The starting design was a nanobody modelled lying across the β-strands of Prp, a ribosomal processing cysteine protease from Eubacteriales. Every structure and binding effect described here was computed, and none was measured.

Target sequence: MEQKSRQAVWRVYRSISMLSIQIEWSKEKFELNVVGHAGYAEHGKDIVCAAVSVIVGMLANEIENHEEMYPGQQVEVKSGLAMIHTAYRSKLRANIVFGMVVDALLALEEQYPEYIKILISKTMGVWG

Starting nanobody: EVQLVESGGGLVQAGGSLRLSCVASGIVLGFDGFAWYRQPPGNERDWVATIWMDGTLTADSVKGRFTVSRDNAKNTLYLQMNSLEPEDTATYYCWDFIYFIWGQGTLVTVSS

Modelled complex:
């Protein structure tokens, strides 16, 4: 029974296994949205969801620990959805923090293109 | 062809209500995540609400006044907007997180 249940669950997860990541970064705000089910498959998909969850968690912690730098923030982490929306006071801090998050997510997409899809709308926020 | 088409916008007095619709074609709503955004005149798009398989979330600025829902049989998303304020004046868009597409938008004008 346990093996049959595991195989049936695997087939269902394969039909819906994609993390969609939307990032909007402008002079006024940073918005990160991650949509999809975390931890639903055993064959390597837990690793992808875990890696994304760590990156999201690091950003959420930065915002929580430095709330004055991130006015109007709204941080929500739910099953199948993570959202971090915020304005920011320091362009330099934002370039470092959000730049690291974006670069890490893009690296994951490059390694796991079947499981991660990213759209970035960026109008500023570059080094220099 | 995947499309999102918003409707239900119009002119309404402050304190009033409107229900916006977003009809999807070429996709099945039950497995997708969707959001409502709005763009006030002369400003960037702002997130309003998100609906996905397991629930909904609403921006703090509209929490308690706006409710997002869907009718999978009609392939339609809804945004119920109550207690409207002049600051809610914007073009409202629906967004699909899976296909990365926007609708064309529907204008809501709230007069004082």
């Amino acid at each position: 029974m346990e093996q049959k249940s595991r195989q049936a669950v695997w087939r269902v997860y394969r039909s819906i296994s994609m993390l969609s990541i939307q990032i909007e970064w402008s002079k006024e705000k940073f918005e990160l949205n991650v949509v999809g089910h975390a931890g639903y498959a055993e064959h390597g998909k837990d690793i992808v969801c875990a890696a994304v969850s760590v990156i999201v968690g690091m950003l959420a912690n930065e915002i929580e620990n430095h709330e004055e730098m991130y006015p109007g923030q709204q941080v929500e982490v739910k099953s199948g959805l993570a959202m971090i929306h915020t304005a920011y006071r320091s362009k330099l801090r934002a370039n470092i923090v959000f730049g690291m998050v974006v670069d890490a997510l893009l690296a994951l997409e490059e390694q796991y293109p079947e499981y991660i899809k990213i759209l970035i709308s960026k109008t500023m926020g570059v080094w220099g | 062809e995947v499309q999102l088409v918003e409707s239900g916008g119009g002119l309404v007095q402050a304190g009033g209500s409107l229900r916006l619709s977003c009809v999807a074609s070429g996709i099945v709503l039950g497995f997708d995540g969707f959001a409502w955004y709005r763009q006030p005149p002369g400003n960037e798009r702002d997130w309003v609400a998100t609906i996905w398989m397991d629930g909904t979330l609403t921006a703090d600025s509209v929490k308690g006044r706006f409710t997002v829902s869907r009718d999978n049989a009609k392939n339609t998303l809804y945004l119920q907007m109550n207690s409207l304020e002049p600051e809610d004046t914007a073009t409202y868009y629906c967004w699909d997180f899976i296909y990365f597409i926007w609708g064309q938008g529907t204008l809501v004008t709230v007069s004082s």

Numbering runs sequentially along each chain, without an antibody scheme. The binder's CDR3, from Trp95 to Phe100, rested on the target around Ser20, Gln22, Val35 and Leu119, while Trp52 and Leu57 of CDR2 covered target residues from Glu76 to Met83. The framework took part too: binder Trp47 lay on target Gln74, Met83 and His85, and binder Asp46 formed a salt bridge with target Lys29.

## Design 1: p.Phe34Leu

Introducing p.Phe34Leu raised predicted binding over the starting design. Neither side chain at this CDR1 position touched the target consistently, although binder Glu44 gained packing against target Thr123. The smaller leucine may have changed how the nanobody packed internally, but the contacts did not establish a cause. This became the working design.

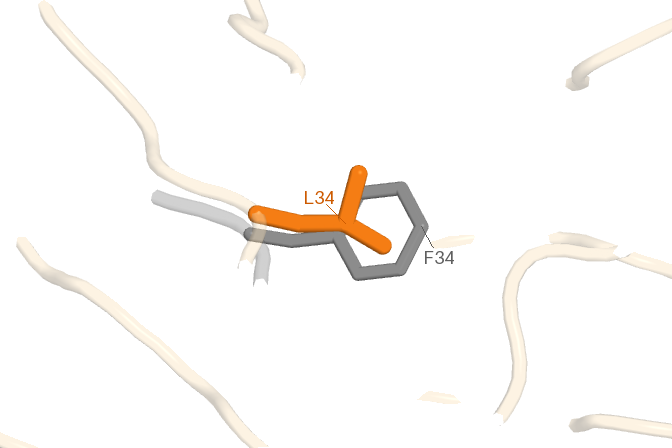
Close-up of p.Phe34Leu, with the old side chain gray and the new one orange; target residues, blue in the close-ups, are too distant to appear here. Throughout, dashed lines are the polar contacts of just the one model drawn; the description keeps to bonds found in a majority of the models.

## Design 2: p.Phe31Leu + p.Phe100Pro

In terms of predicted binding, p.Phe31Leu + p.Phe100Pro made the binder far inferior to the working design. In CDR1, Phe31 had packed against target His37 and hydrogen-bonded to it through the backbone, whereas leucine had no lasting contact. In CDR3, Phe100 had covered target Ser20, Lys117, Ile118 and Leu119, and proline reached only Lys117 and Leu119. The pose shifted, and binder Trp95 lost its hydrogen bond to target Gln22. Proline's small ring and restricted backbone could explain this, but the substitutions were not separated. Both were dropped.

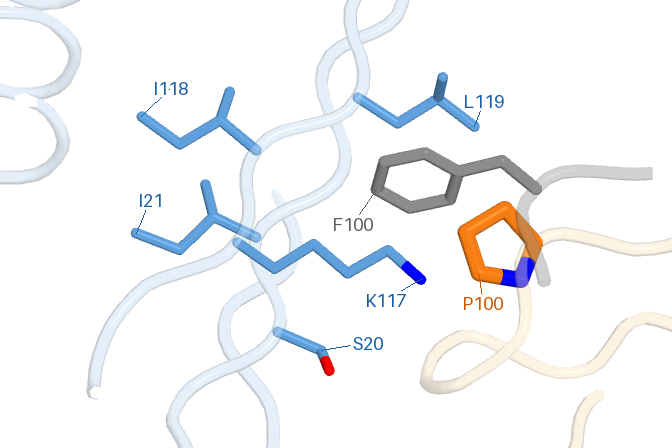
p.Phe100Pro beside target Ser20, Lys117, Ile118 and Leu119.

## Design 3: p.Gly55Ile

There was reason to expect that p.Gly55Ile made binding neither stronger nor weaker. Isoleucine gave this previously uninvolved CDR2 position packing against target Lys78 and Leu81. However, binder Trp52 lost target Lys78 and its hydrogen bond to Ser79, picking up Val35 and Gly36 instead. Gains and losses may have cancelled, and Gly55 stayed.

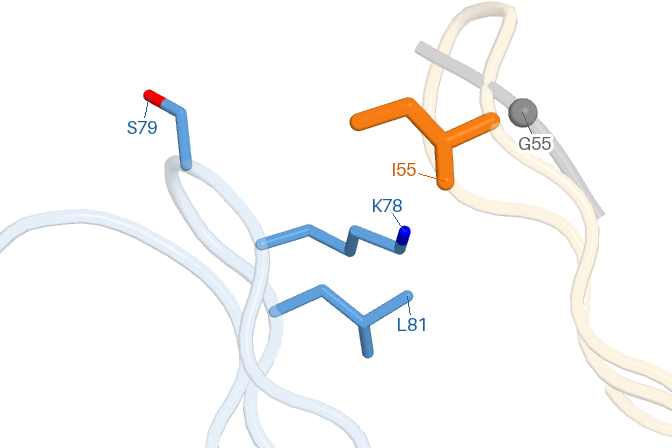
p.Gly55Ile with target Lys78, Ser79 and Leu81.

## Design 4: p.Phe97Leu

Variant p.Phe97Leu behaved in the model as a severely compromised binder. Phe97 of CDR3 had packed on target Gln22, Asn33 and Val35, with a backbone hydrogen bond to Ser20. With leucine, no reliable pose emerged. Since leucine is also hydrophobic, the ring's size or flat shape probably mattered. Phe97 was retained.

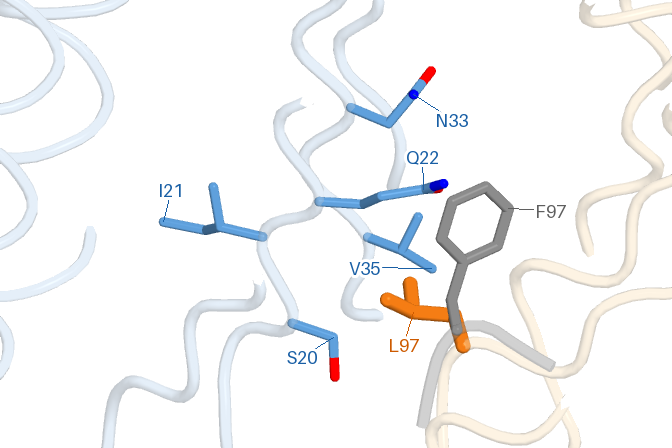
p.Phe97Leu laid onto the earlier pose, near target Ser20, Gln22, Asn33 and Val35.

## Design 5: p.Phe31Glu + p.Leu57Arg

When introduced into this binder, p.Phe31Glu + p.Leu57Arg greatly impaired predicted binding, and the nanobody could not be placed with confidence. Phe31 had contacted target His37, and Leu57 had sat on target Glu76, Leu81 and Met83. Arginine might suit the glutamate yet fit badly against the two nonpolar residues, though either substitution could have been responsible. Neither was kept.

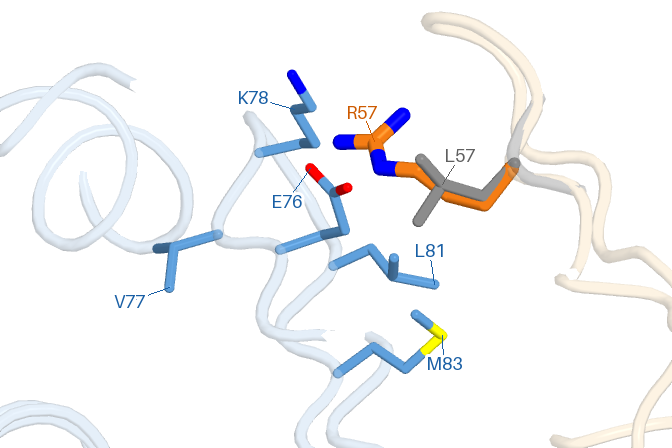
p.Leu57Arg overlaid on the earlier pose, with target Glu76, Lys78, Leu81 and Met83.

## Design 6: p.Trp52Phe

Taken on its own, p.Trp52Phe appeared binding-neutral in the prediction. Phenylalanine preserved the packing on target Lys78 and Leu81 but gave up Gly80 and the hydrogen bond to the Ser79 backbone, having no equivalent of the indole NH. That bond therefore seemed dispensable while an aromatic ring remained. The working design kept Trp52.

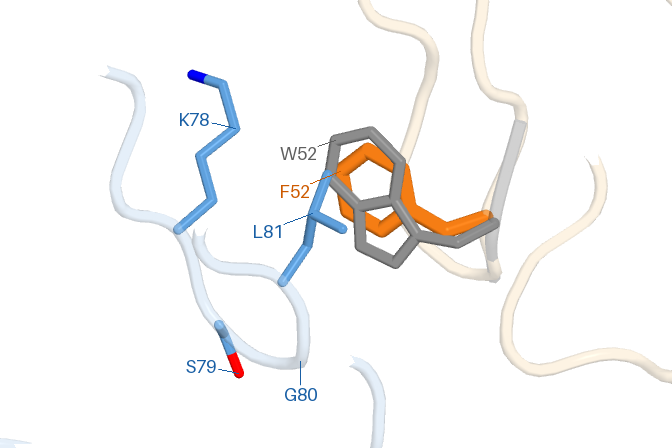
p.Trp52Phe against target Lys78, Ser79, Gly80 and Leu81.

## Design 7: p.Trp52Gln + p.Thr58Gln

Introducing p.Trp52Gln + p.Thr58Gln sharply lowered predicted binding and left the pose uncertain. Glutamine offers little flat, nonpolar surface to replace Trp52 on target Lys78 and Leu81. Thr58, also in CDR2, had bonded to target Gln74 through its backbone, which glutamine could in principle still do. That made the lost ring the likelier cause, without proving it. The pair was discarded.

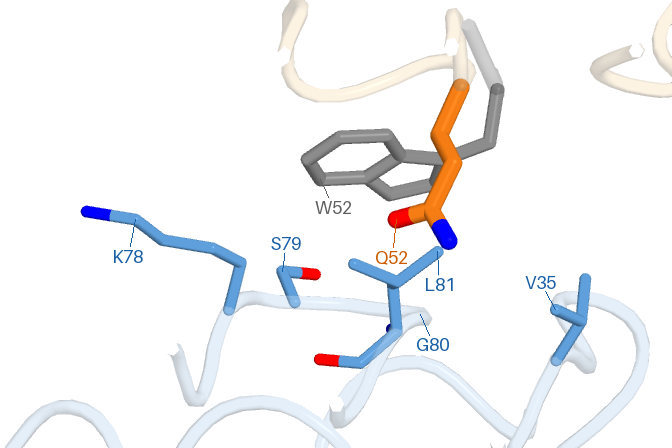
p.Trp52Gln placed on the earlier pose, near target Val35, Lys78, Ser79 and Leu81.

## Design 8: p.Asp32Asn

For binding the target, p.Asp32Asn presumably made the binder inferior to the working design. Asp32 in CDR1 had only grazed target His37, and asparagine was similarly marginal near Val35 and Gly36. The substitution removed a negative charge with little change in size, but such faint contacts did not explain the decline. Asp32 stayed.

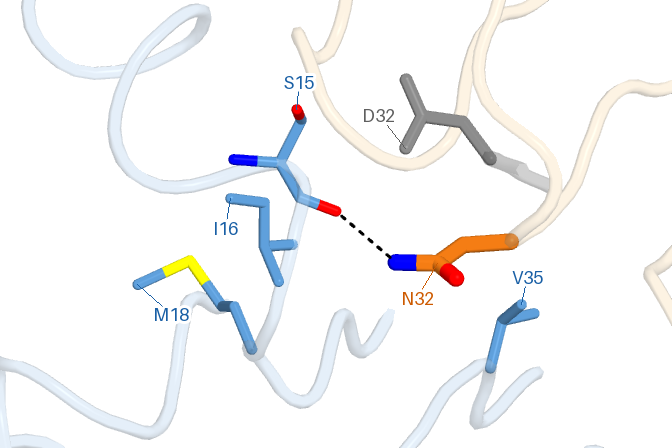
p.Asp32Asn, with the old binder laid onto the new pose, near target Ser15, Ile16, Met18 and Val35.

## Design 9: p.Phe31Asp

There was reason to expect that p.Phe31Asp made binding stronger. Aspartate gave up the packing and backbone hydrogen bond that Phe31 had made with target His37 and formed no regular contact of its own, so the contacts could not account for the gain. It did suggest that losing His37 was not enough to explain designs 2 and 5. Asp31 joined Leu34 in the working design.

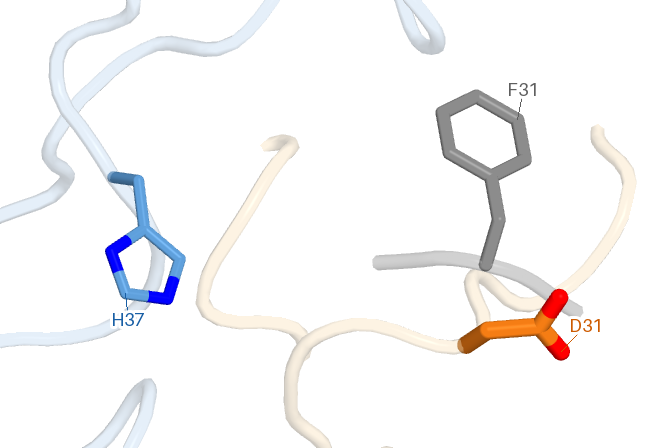
p.Phe31Asp next to target His37.

## Design 10: p.Phe97Thr

Variant p.Phe97Thr was predicted to be a badly compromised binder, with no dependable pose. Threonine is short, β-branched and partly polar, and probably could not span target Gln22, Asn33 and Val35 as the ring had. It was not carried forward.

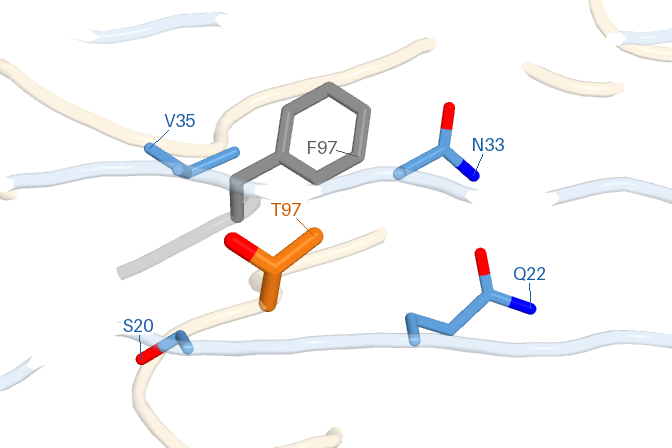
p.Phe97Thr with target Ser20, Gln22, Asn33 and Val35.

## Design 11: p.Asp54Trp + p.Tyr99Phe

Once in the binder, p.Asp54Trp + p.Tyr99Phe impaired computed binding. In CDR2, tryptophan packed on target Ser79, which Asp54 had only brushed. In CDR3, Tyr99 had packed against and hydrogen-bonded to target Arg14, whereas phenylalanine, lacking the hydroxyl, merely skimmed Lys117. The cost could have come from either position, and both substitutions were dropped.

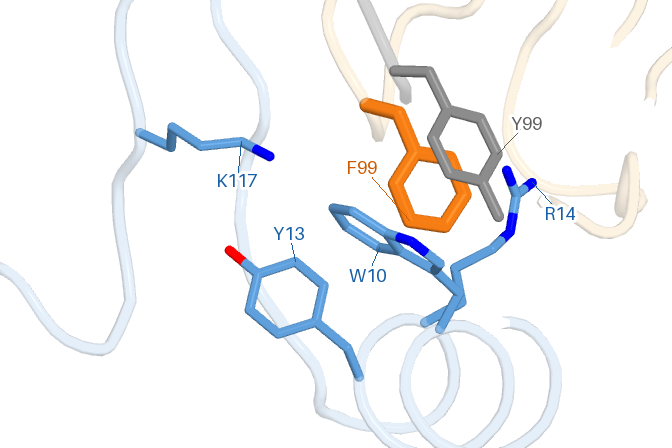
p.Tyr99Phe among target Trp10, Tyr13, Arg14 and Lys117.

## Design 12: p.Val28Asn + p.Tyr99Asn

Taken together, p.Val28Asn + p.Tyr99Asn appeared binding-neutral in the model. Binder Val28 in CDR1 had only a faint contact with target Arg11, and asparagine had none that persisted. Binder Asn99 lost target Arg14 and just reached Lys117. The Arg14 contact thus looked expendable, making it a doubtful explanation for design 11. The working design was unchanged.

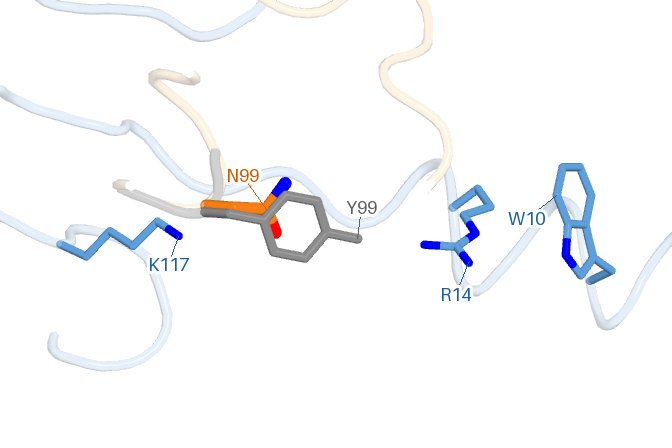
p.Tyr99Asn with target Trp10, Arg14 and Lys117.

## Design 13: p.Phe97Gln

Introducing p.Phe97Gln lowered predicted binding steeply, and the model found no convincing placement. Glutamine could in principle hydrogen-bond to target Gln22 or Asn33, but a flexible amide apparently could not replace a ring lying across them and Val35. Phe97 remained.

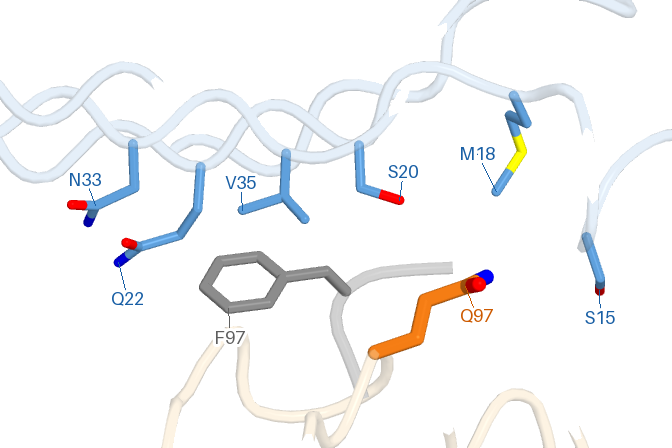
p.Phe97Gln near target Ser20, Gln22, Asn33 and Val35.

## Design 14: p.Leu57Asn + p.Ile98Trp

In predicted binding, p.Leu57Asn + p.Ile98Trp left the binder far inferior to the working design, without a trustworthy pose. Asparagine put a polar group where Leu57 had covered target Glu76, Leu81 and Met83. Tryptophan added bulk in CDR3, where Ile98 had made a backbone hydrogen bond to target Lys117. Lost packing and crowding were both plausible causes, and neither substitution was kept.

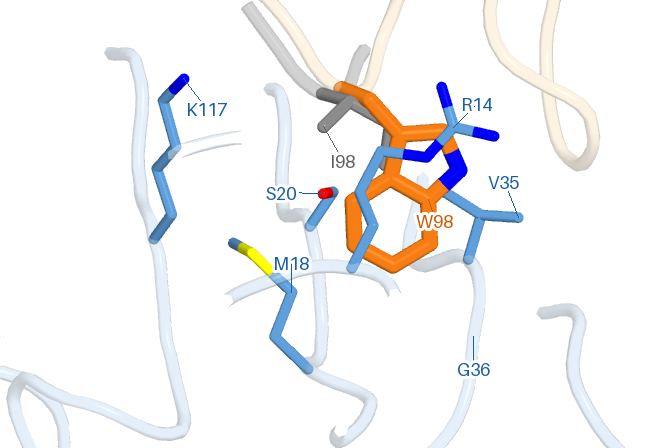
p.Ile98Trp amid target Arg14, Met18, Ser20, Val35 and Lys117.

## Design 15: p.Ile98Leu

There was reason to expect that p.Ile98Leu neither strengthened nor weakened binding. The backbone hydrogen bond to target Lys117 survived, as might be expected when a main-chain contact is paired with a swap between similarly sized aliphatic residues. Ile98 stayed.

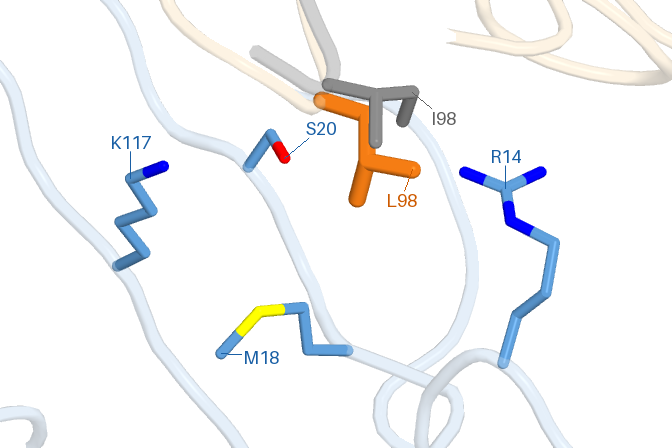
p.Ile98Leu with target Arg14, Met18, Ser20 and Lys117.

## Design 16: p.Phe97Leu

Variant p.Phe97Leu, this time with Asp31 present, behaved computationally as a compromised binder, though less severely than in design 4. Leucine packed on target Gln22, Asn33 and Val35, but the backbone hydrogen bond to Ser20 was gone. Perhaps the ring also helped position the CDR3 main chain. Phe97 was kept.

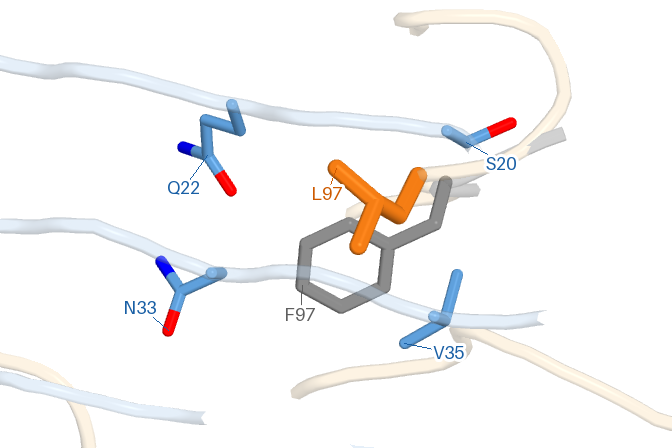
p.Phe97Leu against target Ser20, Gln22, Asn33 and Val35.

## Design 17: p.Gly33Ala + p.Tyr99Asn

When introduced together, p.Gly33Ala + p.Tyr99Asn improved predicted binding. In CDR1, alanine packed on target Val35, which glycine had scarcely reached. Binder Asn99 again traded target Arg14 for a glancing contact with Lys117, while binder Trp52 and Leu57 lost target Gly80 and Leu81, respectively. A methyl group meeting valine is a plausible source of the gain, especially as Asn99 had been part of a neutral pair, but Ala33 was never tested alone. Both entered the working design.

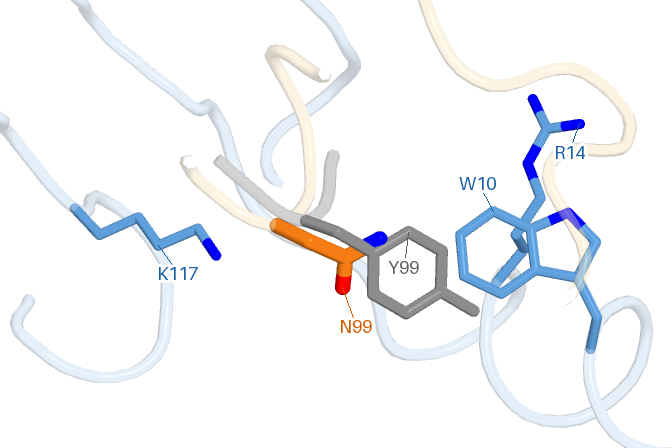
p.Tyr99Asn beside target Trp10, Arg14 and Lys117.

## Design 18: p.Phe100Trp

By itself, p.Phe100Trp appeared neutral for modelled binding. Tryptophan kept the packing on target Lys117, Ile118 and Leu119 and replaced packing on Ser20 with a hydrogen bond. Binder Asp60 also engaged target Gln74 further. The site seemed to accept a larger ring without rewarding it, so Phe100 stayed.

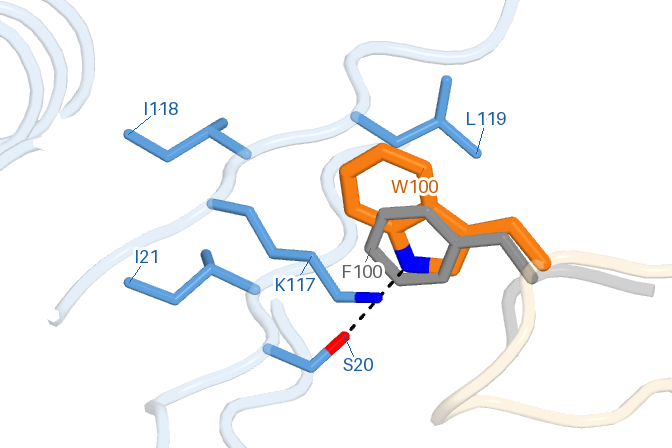
p.Phe100Trp over target Ser20, Lys117, Ile118 and Leu119.

## The final design

The best overall was design 17, carrying p.Phe31Asp + p.Gly33Ala + p.Phe34Leu + p.Tyr99Asn. It was predicted to bind far better than the start, with a confidently modelled interface.

Final nanobody: EVQLVESGGGLVQAGGSLRLSCVASGIVLGDDALAWYRQPPGNERDWVATIWMDGTLTADSVKGRFTVSRDNAKNTLYLQMNSLEPEDTATYYCWDFINFIWGQGTLVTVSS

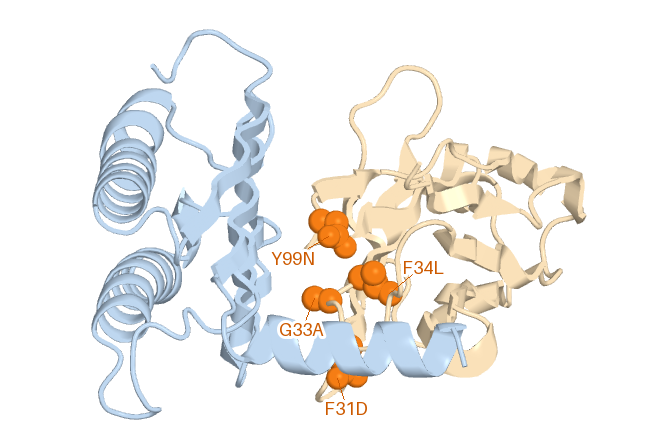
The whole final complex, with the target pale blue, the binder pale orange and the side chains that differ from the start as orange spheres.

## What this target wants

The predictions most clearly favored phenylalanine at binder position 97, across target Gln22, Asn33 and Val35. Leucine, threonine and glutamine all fell short there. They also favored aromatic rings at binder 52, against target Lys78 and Leu81, and at binder 100, over target Lys117 to Leu119, with phenylalanine or tryptophan serving at either. Leu57 suited the surface by target Met83, and isoleucine or leucine suited binder 98. Binder Tyr37 and Trp95 on target Gln22, Trp47 on Met83 and His85, and Asp46 on Lys29 also carried the modelled interface, but were never varied.

The predicted gains all involved CDR1, which did best with Asp31, Asp32, Ala33 and Leu34, the alanine arriving together with Asn99. Contacts with target His37 and Arg14 looked optional, and extra packing from binder 54 or 55 came with no overall benefit. Beyond replacing Phe97 or neutralizing Asp32, the predictions argued against polar residues at binder 52 or 57, tryptophan at 98 and proline at 100, although these last warnings rest on paired substitutions.